# Fitting an antibody Fv to a basic, helical protein surface

A surface crowded with arginine and lysine poses a double chemical problem. The charged tips need polar partners to replace the water they lose, while the long stems offer nonpolar surface to cover. Here that surface belongs to a regulatory protein from Gammaproteobacteria, possibly one domain of it.

Target: MTLSNLLDLVGVPKVASLCGISQRAVYKWRKSNSLPRTEYTDETNYSVVLSEALNGEYSADFIKEIGKPIKN

Starting Fv: VH: QVQLVQSGAEVKKPGASVKVSCKASGYTFTNYYMHWVRQAPGQGLEWMGTIDPKDDMPNYAQKFQGRVSMTRDTSTSTVYMELSSLRYEDTAVYYCARDLGSLYGSNPPDIVLAIGYWGQGTLVTVSS VL: QSVLTQPASVSGSPGQSITISCTGTSSDVGDLDFVSWYQQHPGKAPKLMIYEVNKRPSGVSSRFSGSKSGNTASLTISGLQAEDEADYYCFSSTDYDEDVFGGGTKLTVL

The predicted pose of the binder on its target:
Amino acid sequence: MTLSNLLDLVGVPKVASLCGISQRAVYKWRKSNSLPRTEYTDETNYSVVLSEALNGEYSADFIKEIGKPIKN
Amino acid sequence: QVQLVQSGAEVKKPGASVKVSCKASGYTFTNYYMHWVRQAPGQGLEWMGTIDPKDDMPNYAQKFQGRVSMTRDTSTSTVYMELSSLRYEDTAVYYCARDLGSLYGSNPPDIVLAIGYWGQGTLVTVSS
Amino acid sequence: QSVLTQPASVSGSPGQSITISCTGTSSDVGDLDFVSWYQQHPGKAPKLMIYEVNKRPSGVSSRFSGSKSGNTASLTISGLQAEDEADYYCFSSTDYDEDVFGGGTKLTVL
């Protein structure tokens, strides 16, 4: 399971609506296969929102881990 | 070929509003985000916001929130930017500019977070 | 001001190489994986030179290249020519779903 596949399961328009951001921003997450820096500074709770959108099938902690930027 | 043709120069008084149009051609209008970017004389480029022409959904720079309105008309392939409560510092060239990559015309979308095409610019002068 | 910082000016001689930097604040700008660069001649609209750090659109000379390290992106112009004299802007997004330009750099070819 990748973050990109998880975003596709929820649907990009629904992710944008639930998270209060543009679809362009969600496609940025999809392309980078990562959540924004603000998720890892606890300024945002997107991983909780995504977990709830999937009825808890994936935990918020799991989503946060798969969304972690790959350091290069 | 992609063309973005903007409305002509405007002279406005402080406190007035201006509405700049940008007519697009040469591509599927609803598949690409449109930016509005301005440049005051002798100054740098300033991002004002975007409009998603498919859903008529704007995203404004916080500096302009409350004074700017970005809209579109799909029947004419035209985007509009309206700036209200004009001040002297709003004197600038206003550009519409299209994203390089499409958000909707492919699966998966070919997202490119860069501006690919620019209009010719519209000079708005705020003068008493 | 802008959260993307560029030097106000740089200069070089014909045939030389120069580099223009673009540094993001770590508090407002994430990585620069989507940074793009624009060239603007006086009285003209900007032109896209580099996108996604190091990609050139069709029709842009291979003399233009891009890179990044940490929070700093760089535009490098090799084999400087008189026509390269222009203003150069970097462009990226903030961590808060806004886009932003750098303050711009005037390149002078002497």
């Amino acid at each position: 399971m990748t973050l990109s596949n998880l975003l596709d399961l929820v649907g990009v328009p629904k992710v944008a609506s639930l998270c209060g951001i543009s679809q362009r921003a969600v496609y940025k997450w999809r392309k980078s296969n990562s959540l924004p820096r603000t998720e890892y500074t606890d300024e945002t709770n997107y991983s909780v929102v995504l977990s709830e959108a999937l009825n808890g099938e994936y935990s918020a902690d799991f989503i946060k881990e798969i969304g972690k930027p790959i350091k290069n | 070929q992609v063309q973005l043709v903007q409305s002509g120069a405007e002279v406005k008084k402080p406190g007035a509003s201006v509405k700049v149009s940008c007519k697009a051609s040469g591509y599927t209008f609803t598949n690409y985000y449109m930016h509005w970017v301005r440049q005051a004389p002798g100054q740098g480029l300033e991002w004002m916001g975007t409009i998603d022409p498919k859903d008529d959904m704007p995203n404004y720079a916080q500096k302009f929130q409350g004074r700017v309105s970005m809209t579109r008309d799909t029947s004419t392939s035209t985007v509009y930017m309206e700036l209200s409560s004009l001040r002297y510092e709003d004197t600038a060239v206003y550009y519409c500019a299209r994203d390089l990559g499409s958000l909707y015309g492919s699966n998966p979308p070919d997202i490119v977070l860069a501006i690919g095409y620019w209009g010719q610019g519209t000079l708005v002068t705020v003068s008493s | 001001q802008s959260v993307l910082t560029q030097p106000a000016s740089v200069s070089g001689s014909p045939g030389q190489s120069i580099t223009i930097s673009c540094t993001g604040t770590s508090s407002d700008v994430g990585d620069l994986d989507f940074v793009s660069w624009y060239q603007q001649h006086p009285g003209k609209a900007p032109k896209l030179m580099i996108y996604e750090v190091n990609k050139r659109p069709s029709g842009v000379s291979s003399r233009f290249s891009g890179s990044k390290s940490g929070n700093t992106a760089s535009l490098t112009i090799s084999g400087l020519q008189a026509e390269d004299e222009a203003d150069y802007y970097c462009f990226s997004s903030t961590d808060y779903d806004e886009d932003v330009f750098g303050g711009g750099t005037k390149l002078t070819v002497l």

All structures and binding outcomes here are computed, and none is measured. H: and L: mark the antibody's heavy and light chains, numbered sequentially along each, and unprefixed residues are the target's.

Initially, CDR-H3 lies along the helical residues R24, Y27, K28, R30 and K31, while the light chain also reaches S22, R37 and E43. Each candidate is made from the running best and compared with it. Substitutions come in groups, so individual causes can only be inferred.

## H:Y33->F/L:D97->E

This pair is predicted to bind worse. H:F33 still rests against R24, but the longer L:E97 loses the hydrogen bond to the S22 backbone, keeping the side-chain one. L:Y96 also releases E43. Aspartate's shorter reach may suit S22 better.

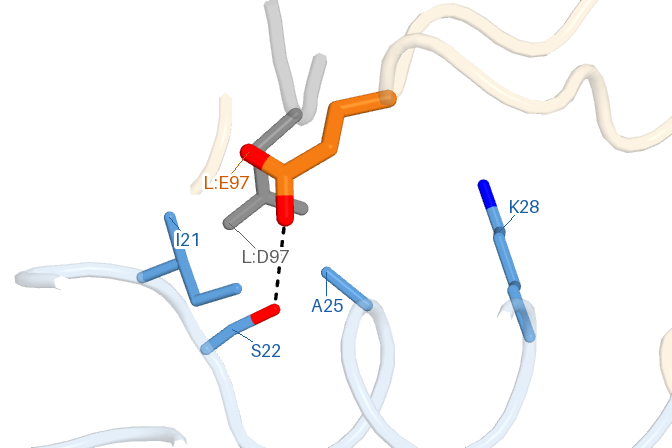
L:D97->E near S22 and A25, with the old side chain gray, the new one orange and target residues blue. The close-ups each come from a single predicted structure, whose polar contacts are dashed; the description keeps to bonds found in a majority of the models.

## L:F34->E/L:E52->W/L:D95->Q

Predicted binding is far worse, and no reliable pose emerges. The substitutions remove the ring against K28, K31 and S32 and the carboxylates paired with K31 and R37. Without a dependable structure, the damage cannot be apportioned.

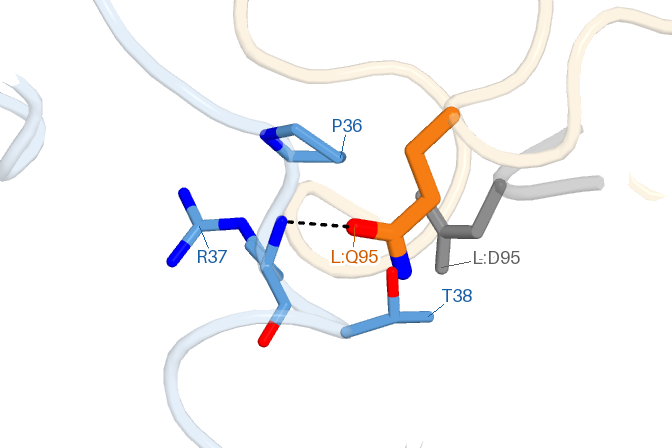
L:D95->Q beside P36, R37 and T38.

## H:N31->D/H:L103->F

These substitutions are predicted to diminish binding. CDR-H1 position 31 stays off the target, while H:F103 extends leucine's Y27 contact to Q23 and R24. Elsewhere L:D97 loses the S22 backbone and L:F34 leaves S32, so the added bulk may disturb the fit.

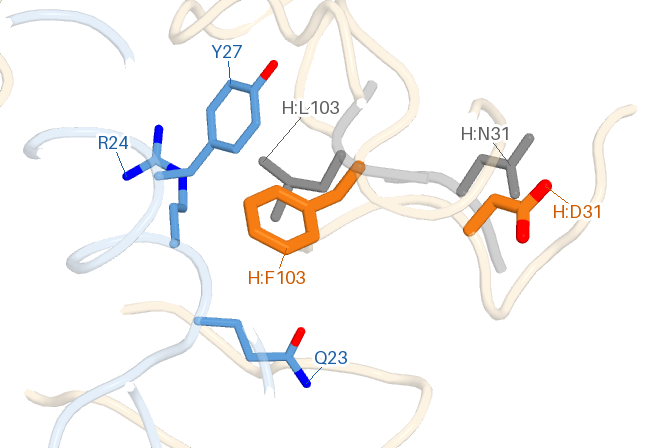
H:L103->F/H:N31->D with Q23, R24 and Y27.

## H:L113->H/L:S26->D

Predicted binding is essentially unchanged. L:D26 forms salt bridges to R37 and K71, but H:H113 keeps K28 without leucine's R24 contact. The pose shifts and H:D99 loses its R24 salt bridge, so gains and losses plausibly cancel.

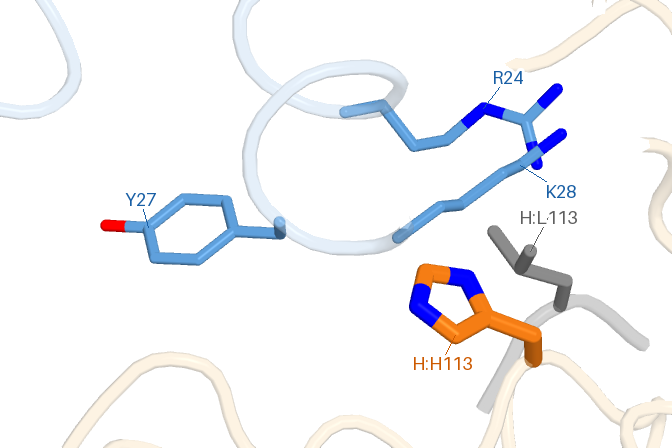
H:L113->H near R24, Y27 and K28.

## H:L103->I/H:P108->Q/L:F34->L

This candidate is predicted to bind worse. H:I103 loses Y27, and L:L34 retains only K31 from the ring's former partners, while H:Q108 meets R30 as proline does. Reduced nonpolar cover of the helix is a likely cost.

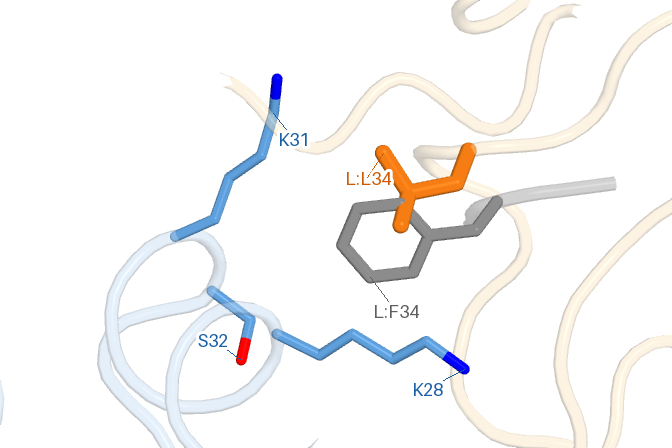
L:F34->L beside K28, K31 and S32.

## H:D99->E/L:Y96->F/L:D97->G

The combination is predicted to be severely damaging. H:E99 preserves the R24 salt bridge. However, L:F96 lacks the hydroxyl that bonds to E43, and L:G97 gives up the S22 hydrogen bonds and A25 contact, pointing to CDR-L3 as the probable source.

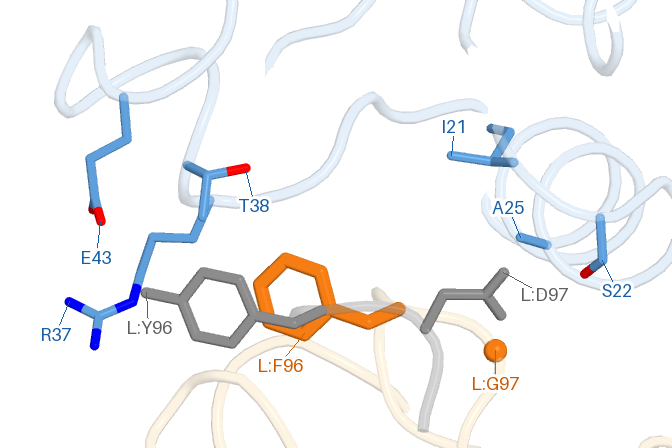
L:Y96->F/L:D97->G with S22, A25, T38 and E43.

## H:Y33->Q/L:T94->V

A large drop in binding is predicted. H:Q33 gains a hydrogen bond to R24, but an amide may cover arginine less well than a ring does. L:V94 loses threonine's faint K28 contact, L:F34 also leaves K28, and L:D97 loses the S22 backbone.

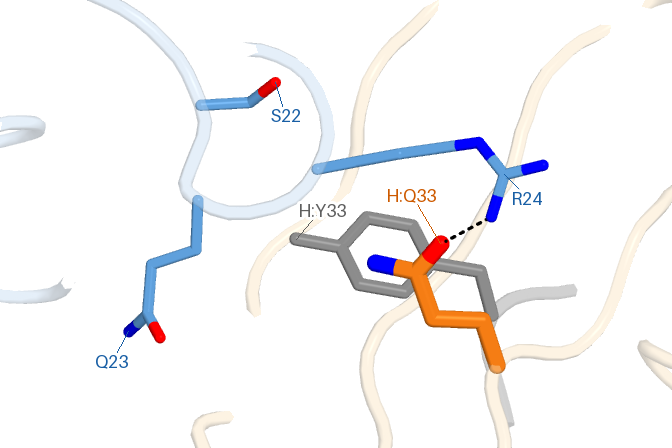
H:Y33->Q near S22, Q23 and R24.

## H:Y104->L/L:F34->I

These changes are predicted to diminish binding. H:L104 loses only a glancing Q23 contact. L:I34 keeps K28 and K31 but not S32, and L:S93 stops hydrogen bonding to K28. A flat ring may fit these lysine stems better than a branched chain.

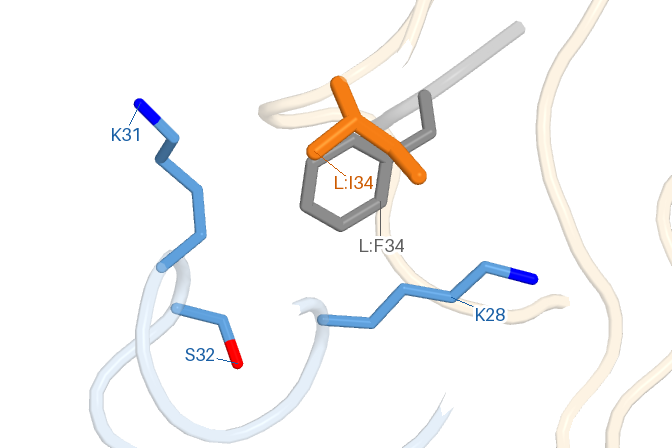
L:F34->I beside K28, K31 and S32.

## H:D55->N/L:Y96->H

The pair is predicted to bind worse. H:N55 drops a marginal Q23 contact, while L:H96 abandons T38 and E43 for a backbone hydrogen bond with K28. H:D99 and H:L113 both lose their R24 interactions, suggesting that the disturbance spreads across the interface.

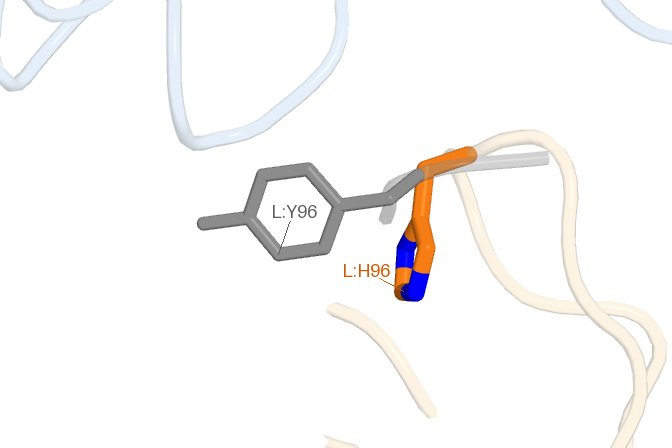
L:Y96->H, with the old binder overlaid on the new pose and no target residue near enough to draw.

## H:P108->L/L:Y96->F

This candidate is predicted to bind much worse. H:L108 still meets R30, but L:F96 holds neither T38 nor E43. The H:D99 bridge to R24 and the L:D97 bond to the S22 backbone also disappear. Tyrosine's hydroxyl may help position CDR-L3.

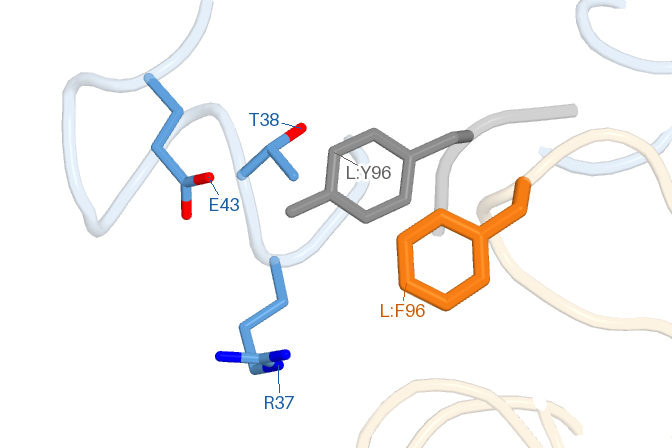
L:Y96->F with R37, T38 and E43.

## L:D28->T/L:D95->A/L:D99->E

Together these are predicted to be damaging. L:A95 cannot form aspartate's salt bridge to R37, and L:T28 loses a slight contact with the same arginine. L:E99 now bridges K28 as well as R24, and L:D31 picks up R37, apparently without making up the loss.

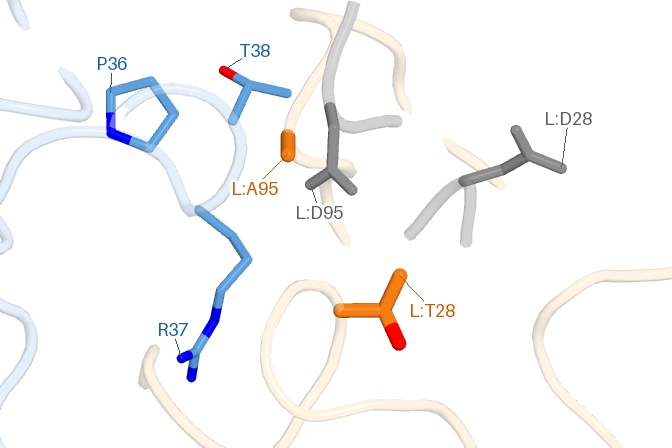
L:D95->A/L:D28->T near P36, R37 and T38.

## H:Y33->S/L:D97->S

Binding is predicted to fall sharply. H:S33 only grazes R24, L:S97 fails to reproduce the S22 hydrogen bonds, and the pose shifts, separating L:Y96 from E43. Serine seems too small to replace the ring, the carboxylate or both.

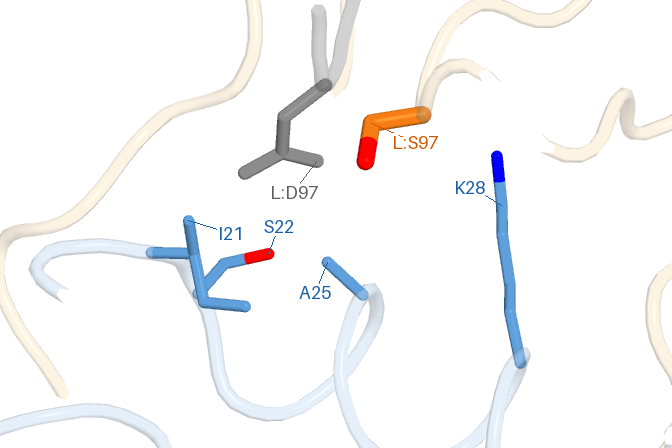
L:D97->S near S22, A25 and K28.

## H:L113->F/L:D33->E

This pair is predicted to boost binding and becomes the running best. H:F113 keeps R24 and K28 and adds Y27 and K31, plausibly because a broad ring spans neighbouring helical turns. L:E33 reaches S32, which aspartate does not, and L:D99 gains a K28 salt bridge. Either substitution could contribute.

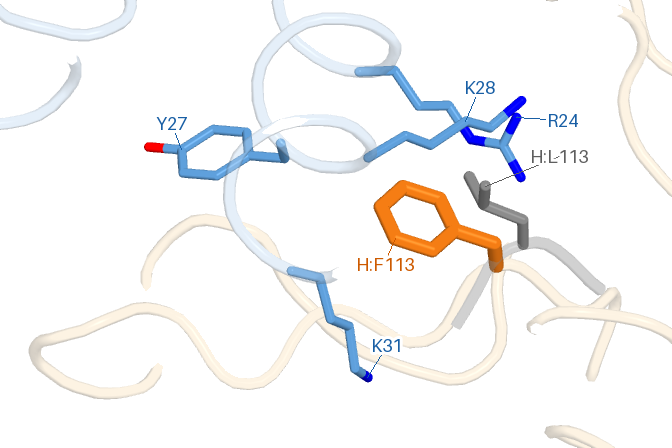
H:L113->F among R24, Y27, K28 and K31.

## H:F113->L/L:S93->R

Predicted binding becomes far worse. Restoring leucine surrenders Y27 and K31, while L:R93 places a positive charge close to R24, and L:D99 loses its K28 bridge. Repulsion probably compounds the lost packing, though the effects are not separated.

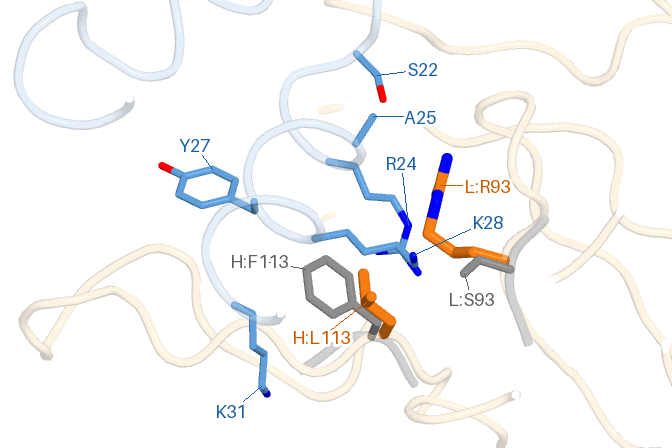
H:F113->L/L:S93->R with R24, Y27, K28 and K31.

## H:I111->W/L:G30->S/L:D99->E

The trio is predicted to be advantageous and is carried forward. H:W111 retains isoleucine's Y27 contact and backbone hydrogen bond to K31, and its indole also covers R30 and K31. L:S30 adds contact with R37, while L:E99 preserves the R24 and K28 bridges. Broader cover of basic side chains is a reasonable explanation.

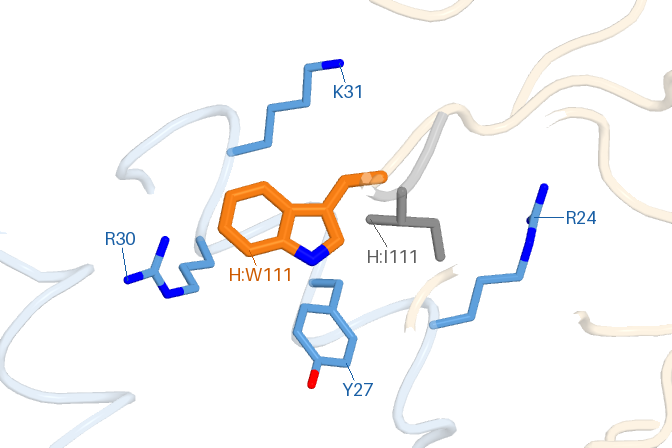
H:I111->W beside Y27, R30 and K31.

## H:D52->E/L:S26->D/L:S30->W

This candidate is predicted to bind worse. H:E52 loses a faint Q23 contact, and L:D26, like serine, merely brushes R37, forming no salt bridge this time. L:W30 keeps R37 and adds P69. These contacts do not clearly explain the decline.

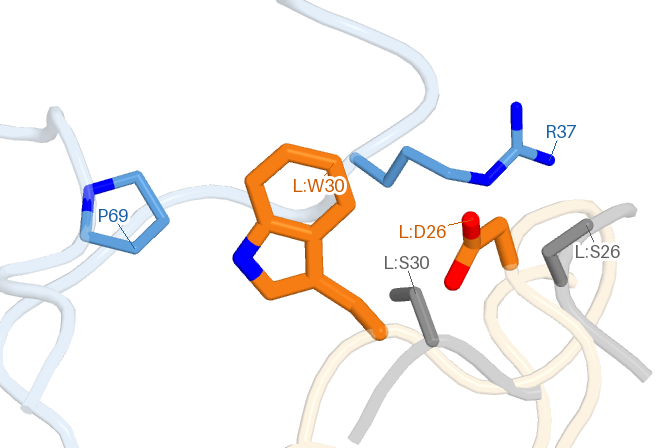
L:S30->W/L:S26->D near R37 and P69.

## H:L103->Y/L:S93->Q/L:D97->F

These substitutions are predicted to diminish binding greatly. H:Y103 keeps Y27 but loses R24, and L:Q93 touches K28 without serine's hydrogen bond. L:F97 trades the S22 hydrogen bonds for contact with W29, P36 and Y46. Extra nonpolar contact seems a poor replacement for those directional bonds.

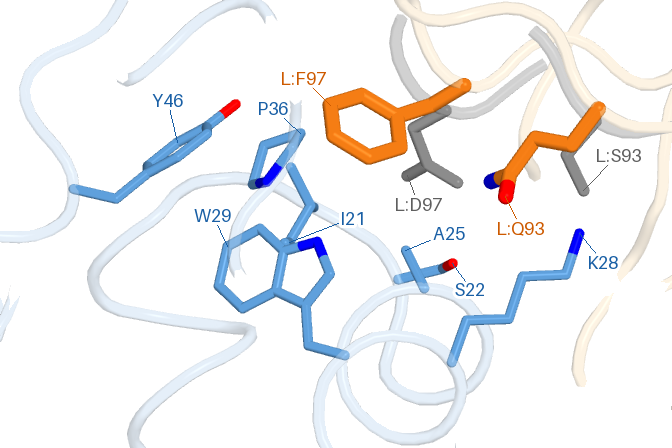
L:D97->F/L:S93->Q with S22, K28, W29, P36 and Y46.

## H:D55->S/H:P109->S/L:N54->S

This set is predicted to bind better and is kept. H:S55 grazes Q23 as aspartate does, H:S109 now just reaches K31, and L:S54 remains off the target. Nearby, H:L103 and H:P108 gain backbone hydrogen bonds with Y27 and K31, respectively. Removing the proline may let CDR-H3 settle, but no candidate isolates it.

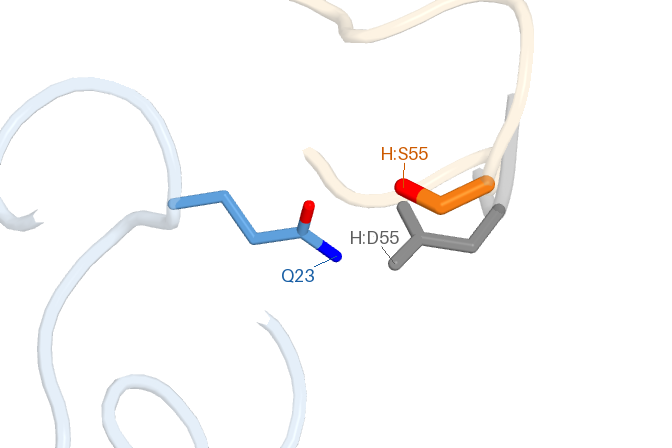
H:D55->S near Q23.

## The combined substitutions

The overall best carries H:D55->S/H:P109->S/H:I111->W/H:L113->F and L:G30->S/L:D33->E/L:N54->S/L:D99->E. It is predicted to bind far better than the starting Fv, with a confidently modelled interface.

Final Fv: VH: QVQLVQSGAEVKKPGASVKVSCKASGYTFTNYYMHWVRQAPGQGLEWMGTIDPKSDMPNYAQKFQGRVSMTRDTSTSTVYMELSSLRYEDTAVYYCARDLGSLYGSNPSDWVFAIGYWGQGTLVTVSS VL: QSVLTQPASVSGSPGQSITISCTGTSSDVSDLEFVSWYQQHPGKAPKLMIYEVSKRPSGVSSRFSGSKSGNTASLTISGLQAEDEADYYCFSSTDYDEEVFGGGTKLTVL

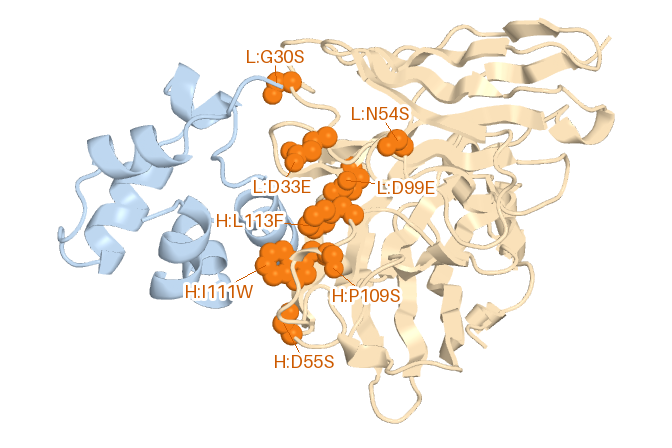
The final complex, with the target pale blue, the binder pale orange and side chains differing from the start as orange spheres.

## What this target wants

The predictions favor aromatic cover over the basic helix: H:W111 and H:F113 across Y27 and its neighbouring arginines and lysines, H:Y33 against R24, and L:F34 against K28 and K31. Leucine remains the preferred residue at H:103, beside R24 and Y27.

They also favor carboxylates at the charged tips, with H:D99 at R24, L:E99 at R24 and K28, L:E52 at K31 and L:D95 at R37. CDR-L3 supplies precise hydrogen bonds, from L:D97 to S22, L:Y96 to E43 and L:S93 to K28. Every candidate replacing one of those three is predicted to bind worse, although always alongside other substitutions.

The predictions argue against placing positive charge near R24, removing the rings at H:33 or L:34, and trading CDR-L3 hydrogen bonds for bulk. Added contact appears to help most when the existing polar network survives.